# A nanobody against the PH domain of Rhotekin-2

A tryptophan on a helix marks this site on the PH domain of Xenopus laevis Rhotekin-2. A methionine and a tyrosine flank it, and a neighbouring strand presents two arginines.

Target sequence: DEAMMGFLNQQEMVGGLRSYTKFYCVLKGGNLLCYYTPEEINAKVEPALTVPINKETRIRAVGKDSKSRASSFSVINVVSGEAVTKVFSADCKEELQKWMEAFWQHFY

Starting nanobody (VHH): QLQLVESGGGLVQAGGSLRLSCTASGSFLDAGWFRQGPGKEREFVAYISDSGDDTYYADSVKGRFTISRDNAKNTLYLQMNSLKSEDTAVYYCAADDSSSPSPPVWGKGTRVTVSS

The two are predicted to dock like this:
């Protein structure tokens, strides 16, 4: 029941270019709930992005040989029989460590 | 079906060292160590990526424990130094056996007892 929360940057490919969107994210109720600002949580605004986190979800560190930022991880879910990967980066290695610990502690 | 077997547990004095091994029946992806102490919930200890390049540790073991892997031997290791009585637990390895989401595979555990 204890939630991990903090800022994450979601990486997306838009027209072949990397785009990063900063979210304030909360790990709650089997989901990573991503808001544009922390204030949206108290205002009960719908999250801008909801990513399932369950026992079939895999969370993996993204290696340096990728084109991703440092301190990145991937969230891999199966949607309609196909793997769907979302990539996030934390602002620093210490924050990434907190997220990796939270994910592996609560969903493994 | 991937299977994992832990070994290397035992009785050790506080301040001592112990090395755990987790031998897999085949190759595996990201992996980790967990532990469950007497009367406690299972807790995360350490994570290692499939390449071995990325490692993360619980705060309680940071600086004392080192996770590593030898992919040629399908083996995961946990080097435990400066052991404390609080480290007494059954230690489990867990690993992903495919790139598709599925529950991780778990070993049956190896007991570590740290005496004063």
């Amino acid at each position: 029941d204890e939630a991990m929360m903090g800022f994450l940057n979601q990486q997306e490919m838009v027209g072949g270019l990397r785009s990063y969107t900063k979210f304030y994210c909360v790990l709650k109720g089997g989901n990573l709930l991503c808001y544009y600002t922390p204030e949206e949580i108290n205002a009960k605004v719908e999250p801008a992005l909801t990513v399932p986190i369950n026992k079939e979800t895999r969370i993996r560190a993204v290696g340096k040989d990728s084109k991703s930022r440092a301190s990145s991880f991937s969230v891999i879910n199966v949607v309609s029989g196909e793997a769907v990967t979302k990539v996030f980066s934390a602002d620093c290695k210490e924050e990434l460590q907190k997220w990796m610990e939270a994910f592996w502690q609560h969903f493994y | 079906q991937l299977q994992l077997v832990e070994s290397g547990g035992g009785l050790v004095q506080a301040g001592g060292s112990l090395r755990l091994s987790c031998t897999a029946s085949g190759s595996f992806l990201d992996a980790g160590w967990f532990r469950q102490g007497p009367g406690k919930e299972r807790e995360f200890v350490a994570y290692i990526s499939d390449s071995g390049d990325d490692t993360y540790y619980a705060d309680s073991v940071k600086g004392r424990f080192t996770i590593s892997r030898d992919n040629a031997k399908n083996t995961l290791y946990l080097q435990m130094n400066s052991l404390k009585s609080e480290d007494t637990a059954v230690y489990y390895c867990a690993a992903d056996d495919s790139s598709s989401p599925s529950p991780p595979v778990w070993g049956k555990g190896t007991r570590v007892t740290v005496s004063s």

The structures and binding effects described here are model predictions, and experiments might show something different. Residues are numbered sequentially along each chain, without an antibody scheme, and every substitution is in the binder.

At the start, binder Phe34, Phe44 and Tyr47 gather around target Trp104, while binder Tyr56 lies further along the helix. The binder's CDR3 loop meets target Arg58, Arg60 and Tyr108.

1. Changing Pro101 to Ile and Pro103 to Gly reduces predicted binding relative to the start. In CDR3, Pro101 rests against target Glu56, Ile76, Asn77 and Val78, while Pro103 only grazes the surface. The new design has no reliable pose, and the effects of the two substitutions cannot be separated.

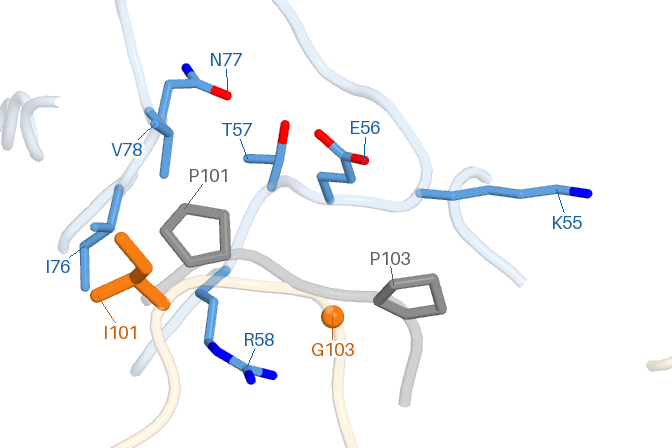
Pro101 to Ile and Pro103 to Gly near target Glu56 and Val78, with old side chains gray, new ones orange and target residues blue. These views use one predicted model apiece and draw its polar contacts as dashes; the text goes by what most predictions agree on, which may be fewer bonds.

2. With Asp30 to Gly and Tyr47 to Phe, the design is predicted to bind far worse than the start. Asp30, in CDR1, contacts target Arg60 and Trp104, and Tyr47, at the edge of CDR2, hydrogen-bonds to the backbone of target Ala61. Glycine removes a side chain and phenylalanine a hydroxyl. Either loss could matter, and no dependable pose distinguishes them.

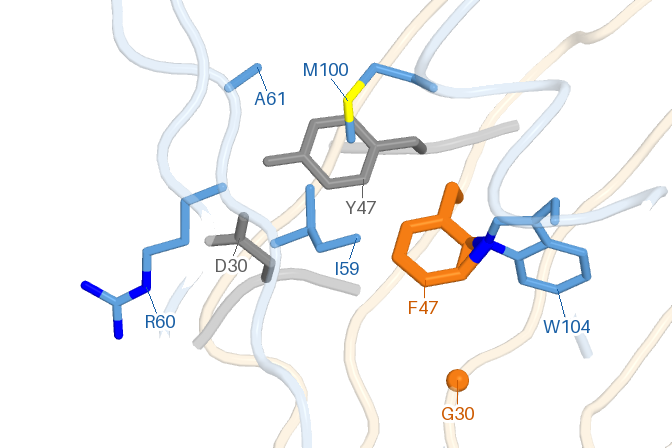
Asp30 to Gly and Tyr47 to Phe beside target Arg60, Ala61 and Trp104.

3. Ser49 to Thr, in CDR2, is predicted to be deleterious. The serine makes no consistent contact with the target and the threonine design cannot be placed with confidence, so the contacts leave this result unexplained.

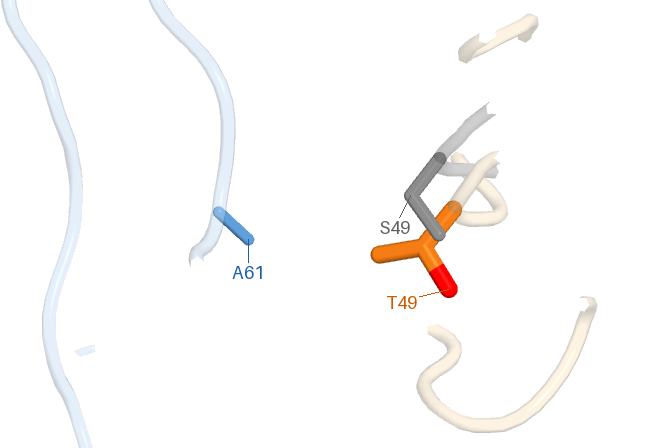
Ser49 to Thr, shown with target Ala61.

4. Predicted binding is reduced by Asp96 to Val, and the start remains the best design so far. This CDR3 aspartate lies against target Arg58 and forms salt bridges with both it and Arg60. Valine is uncharged and branches close to the backbone; without a trustworthy pose, this design alone cannot show whether charge or shape is responsible.

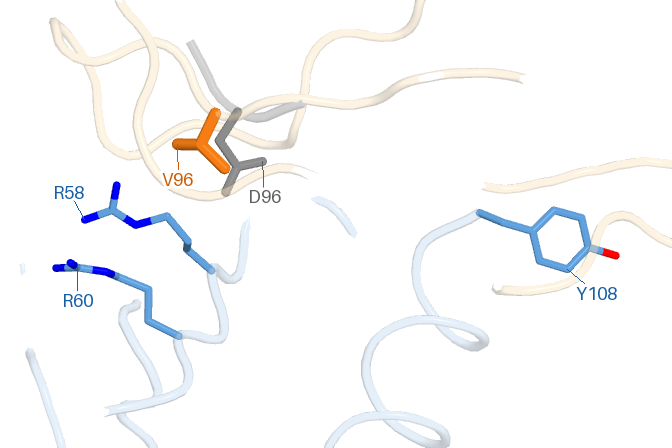
Asp96 to Val near target Arg58, Arg60 and Tyr108.

5. Asp96 to Leu improves predicted binding and is carried forward. Leucine gives up both salt bridges but packs against target Arg58 and Arg60. Binder Asp30 and Asp50 now pair with Arg60, and Asp30 also bonds to the backbone of target Ala61, although hydrogen bonds to target Gln105 are lost. Arginine has a hydrocarbon stem beneath its charged tip, and leucine may reach that stem better than the shorter valine, leaving other acids to balance the charge.

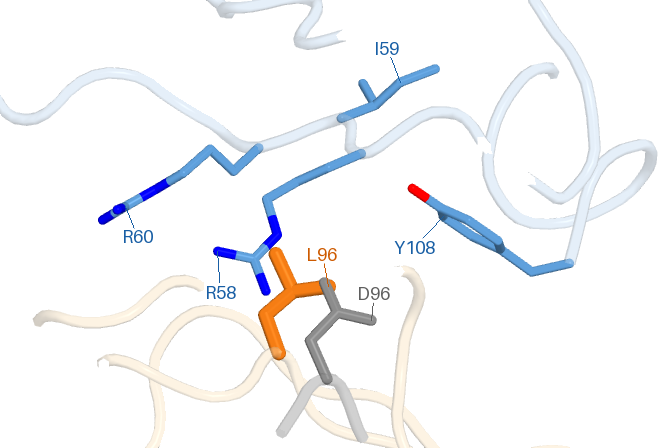
Asp96 to Leu with target Arg58, Ile59, Arg60 and Tyr108.

6. Combining Ala31 to Trp with Tyr56 to His greatly reduces predicted binding compared with the best design so far. Ala31, in CDR1, just brushes target Trp104, whereas Tyr56 covers target Gln97, Met100 and Glu101. No convincing pose emerges. Crowding by the tryptophan and poorer coverage by the smaller, more polar histidine are both plausible causes.

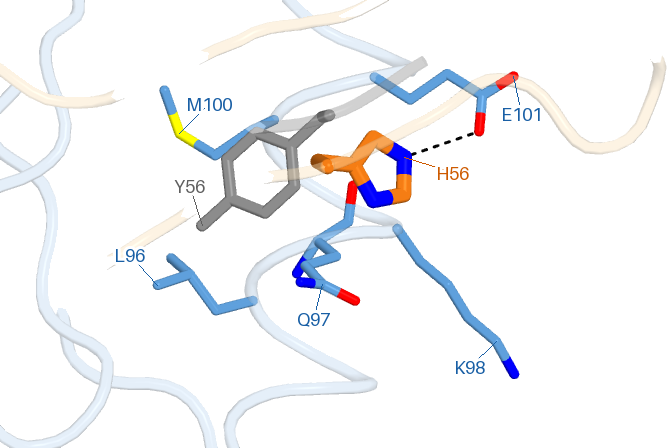
Tyr56 to His beside target Gln97, Met100 and Glu101.

7. Asp50 to Gln together with Ser102 to Trp is predicted to be strongly deleterious. Asp50, in CDR2, forms a salt bridge with target Arg60, and Ser102, in CDR3, makes a backbone hydrogen bond to target Arg58. Glutamine lacks the charge, and tryptophan may be too bulky where the loop approaches the strand. The pose is uncertain, and neither can be blamed alone.

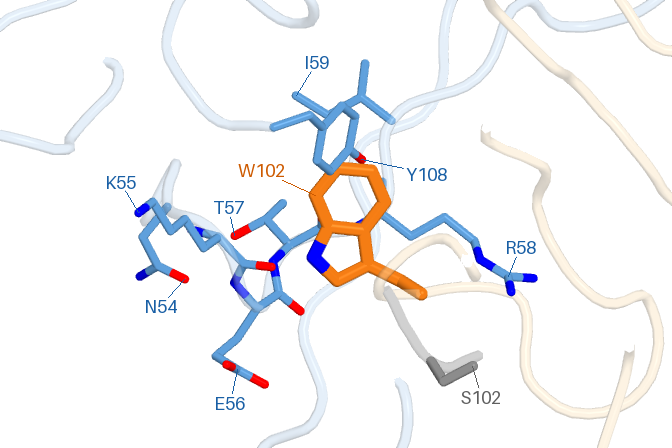
Ser102 to Trp, laid onto the earlier design's pose, near target Glu56 and Arg58.

8. The design carrying Asp30 to Phe and Tyr47 to Trp is predicted to bind much worse. Phenylalanine cannot reproduce the aspartate's polar bonds to target Arg60 and Ala61, and tryptophan enlarges a ring already seated against target Met100 and Trp104. The pair may overfill this region, though there is no reliable pose to confirm it.

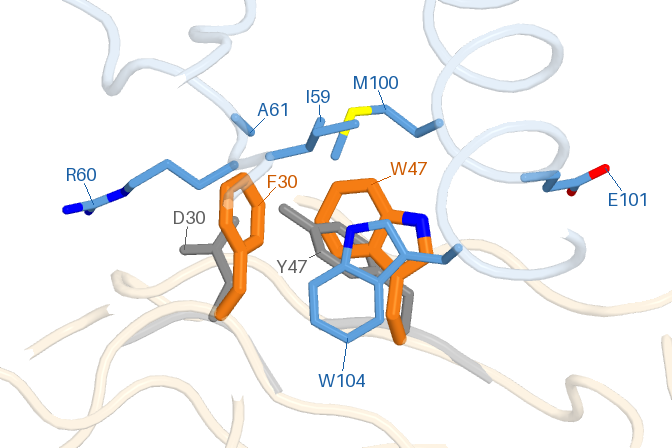
Asp30 to Phe and Tyr47 to Trp, laid onto the earlier design's pose, near target Arg60, Met100 and Trp104.

9. Asp50 to Glu leaves predicted binding essentially unchanged and is not retained. The longer acid keeps the salt bridge to target Arg60, suggesting that this flexible partner accommodates either reach. New contacts elsewhere, including packing of binder Tyr47 and Asp54 against target Ala61, bring no clear advantage.

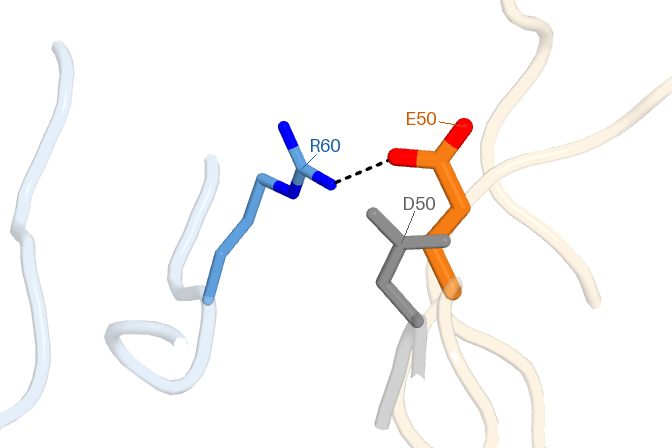
Asp50 to Glu beside target Arg60.

10. Changing Asp50 to Trp reduces predicted binding. The salt bridge with target Arg60 gives way to a glancing touch from the indole ring. Since glutamate is tolerated here, negative charge appears more useful than a large surface.

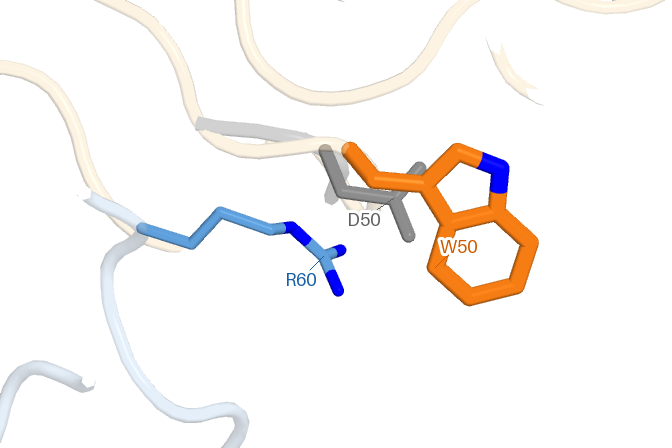
Asp50 to Trp beside target Arg60.

11. Tyr47 to Met is predicted to be highly deleterious. Methionine still touches target Met100 and Trp104, but its neighbours shift: binder Phe44 leaves target Trp104 and Gln105 for Gln97, and binder Tyr56 loses target Met100. A flat, rigid ring may fit this patch in a way that a flexible chain cannot.

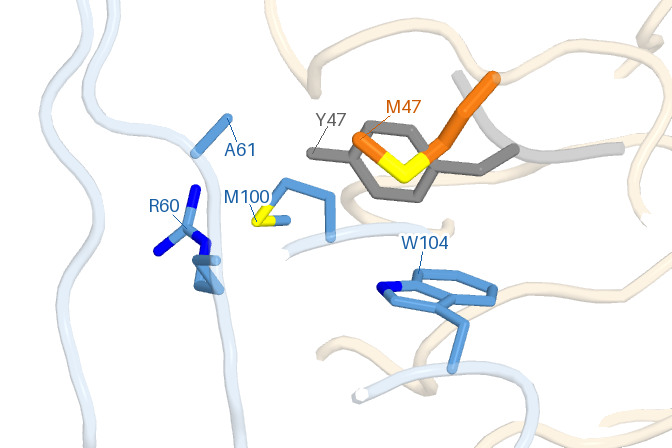
Tyr47 to Met against target Met100 and Trp104.

12. When Tyr47 to Met is paired with Ser102 to Glu, predicted binding is greatly reduced relative to the best design so far. Methionine keeps the same partners, glutamate preserves the backbone bond to target Arg58, and binder Tyr56 loses contact with target Glu101. These small changes explain little, but the previous design suggests that methionine alone could account for the decline.

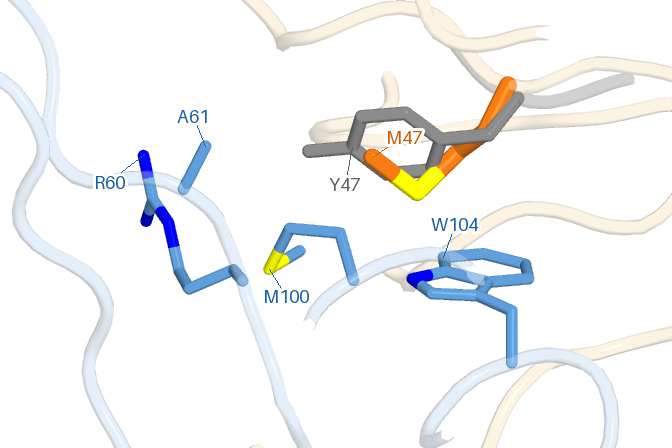
Tyr47 to Met in the doubly substituted design, with target Ala61, Met100 and Trp104.

13. Leu29 to Tyr and Pro104 to Ser yield a design predicted to bind far worse. Binder position 29, in CDR1, still meets target Arg60, and binder position 104, in CDR3, still meets target Tyr108. Despite gains elsewhere, binder Asp30 loses its bond to target Ala61, and binder Leu96 parts from target Arg60. Either the larger ring or the loss of proline's rigidity might disturb the fit around that arginine.

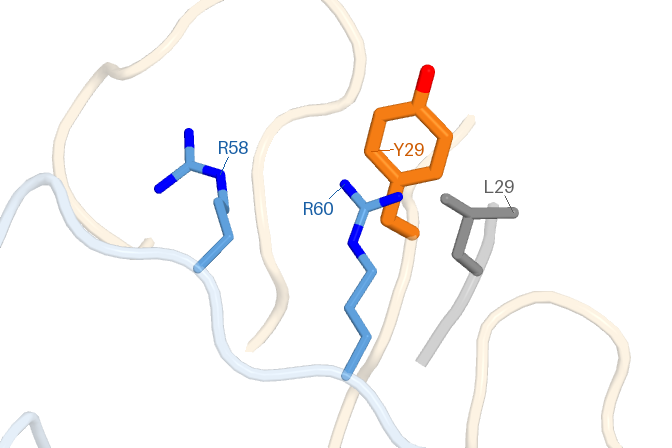
Leu29 to Tyr near target Arg58 and Arg60.

14. Asp50 to Glu combined with Asp54 to Ile is predicted to be beneficial, and both are kept. Glu50 maintains the salt bridge to target Arg60. Position 54, also in CDR2, trades a salt bridge with target Lys93 for packing against target Leu96 and Gln97, while binder Asp53 gains a backbone hydrogen bond to that lysine. Because Glu50 alone is predicted to be neutral, isoleucine probably supplies the benefit, perhaps by covering nonpolar surface.

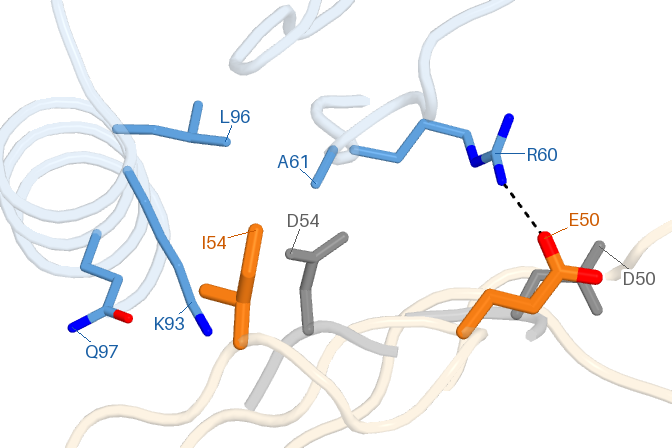
Asp50 to Glu and Asp54 to Ile with target Arg60, Lys93, Leu96 and Gln97.

15. Predicted binding is improved by Ser102 to Gly with Pro103 to Gly, making this the best design so far. Gly102 retains the backbone bond to target Arg58, and Gly103 replaces proline's packing against target Glu56 with a hydrogen bond between the two backbones. Binder Arg42 and Phe44 regain bonds to target Gln105, and Arg42 adds one to target Tyr108, although binder Ile54 leaves target Leu96. Glycine's freedom may let the loop settle closer to the target. Gly103 also appears in design 1, with reduced predicted binding, so neither glycine can be credited alone.

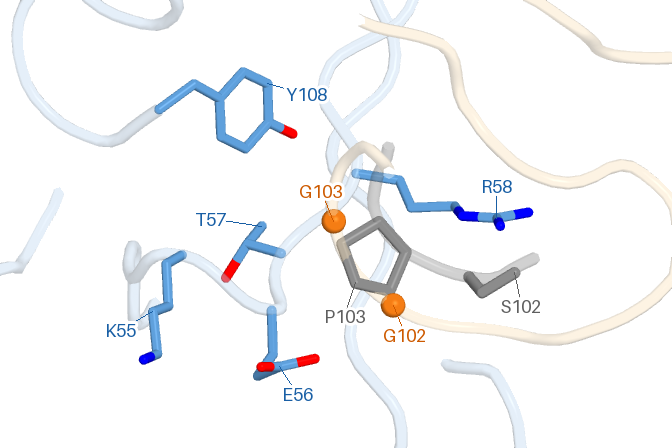
Ser102 to Gly and Pro103 to Gly alongside target Glu56, Thr57 and Arg58.

16. Returning Glu50 to Asp is predicted to be neutral, so glutamate stays. Both acids form the salt bridge with target Arg60, again suggesting that charge matters more than length.

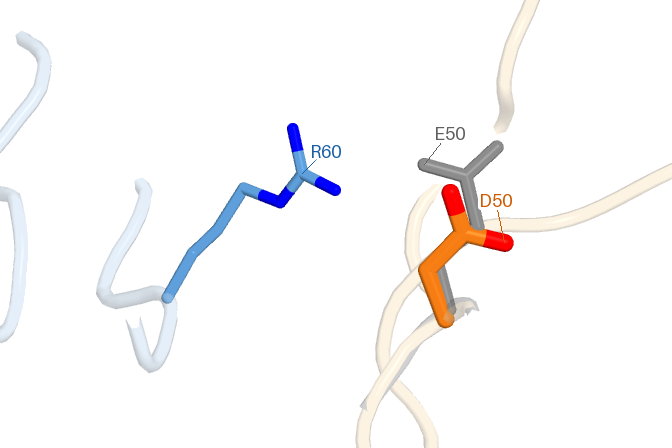
Glu50 to Asp beside target Arg60.

Design 15 is the best overall, carrying Asp50 to Glu, Asp54 to Ile, Asp96 to Leu, Ser102 to Gly and Pro103 to Gly. It is predicted to bind far better than the start, and its interface is modelled with moderate confidence.

Final sequence: QLQLVESGGGLVQAGGSLRLSCTASGSFLDAGWFRQGPGKEREFVAYISESGDITYYADSVKGRFTISRDNAKNTLYLQMNSLKSEDTAVYYCAALDSSSPGGPVWGKGTRVTVSS

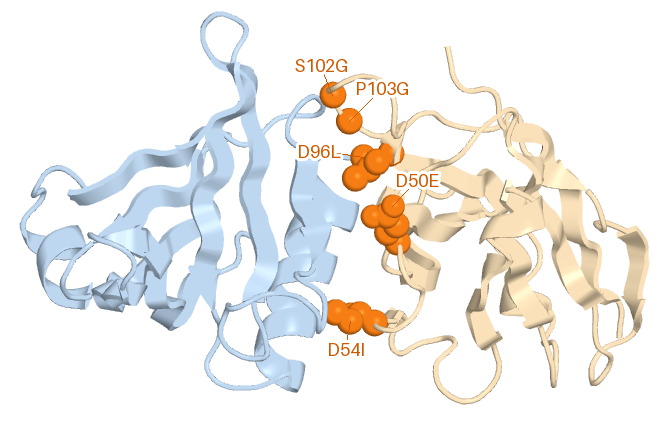
The whole final complex, with the target pale blue, the binder pale orange and side chains that differ from the start as orange spheres.

Against this target, the predictions favor aromatic cover for the helix: binder Phe34, Phe44 and Tyr47 around target Trp104, and binder Tyr56 over target Leu96, Gln97 and Met100. A nonpolar residue also appears useful at binder position 54, which finally rests against target Ala61. Binder Pro104 and Trp106 cover target Tyr108.

At the target's arginines, the predictions favor a mixture of charge and packing. Binder Asp30 and either acid at position 50 pair with target Arg60, while binder Leu96 lies against both arginines. CDR3 does best with Pro101 followed by two glycines, its backbone bonding to target Glu56 and Arg58.

The predictions argue against methionine at binder position 47, threonine at 49, tryptophan at 50 and valine at 96. Large aromatic residues at binder positions 29 to 31 and 102 also warrant caution, although that evidence comes only from paired substitutions.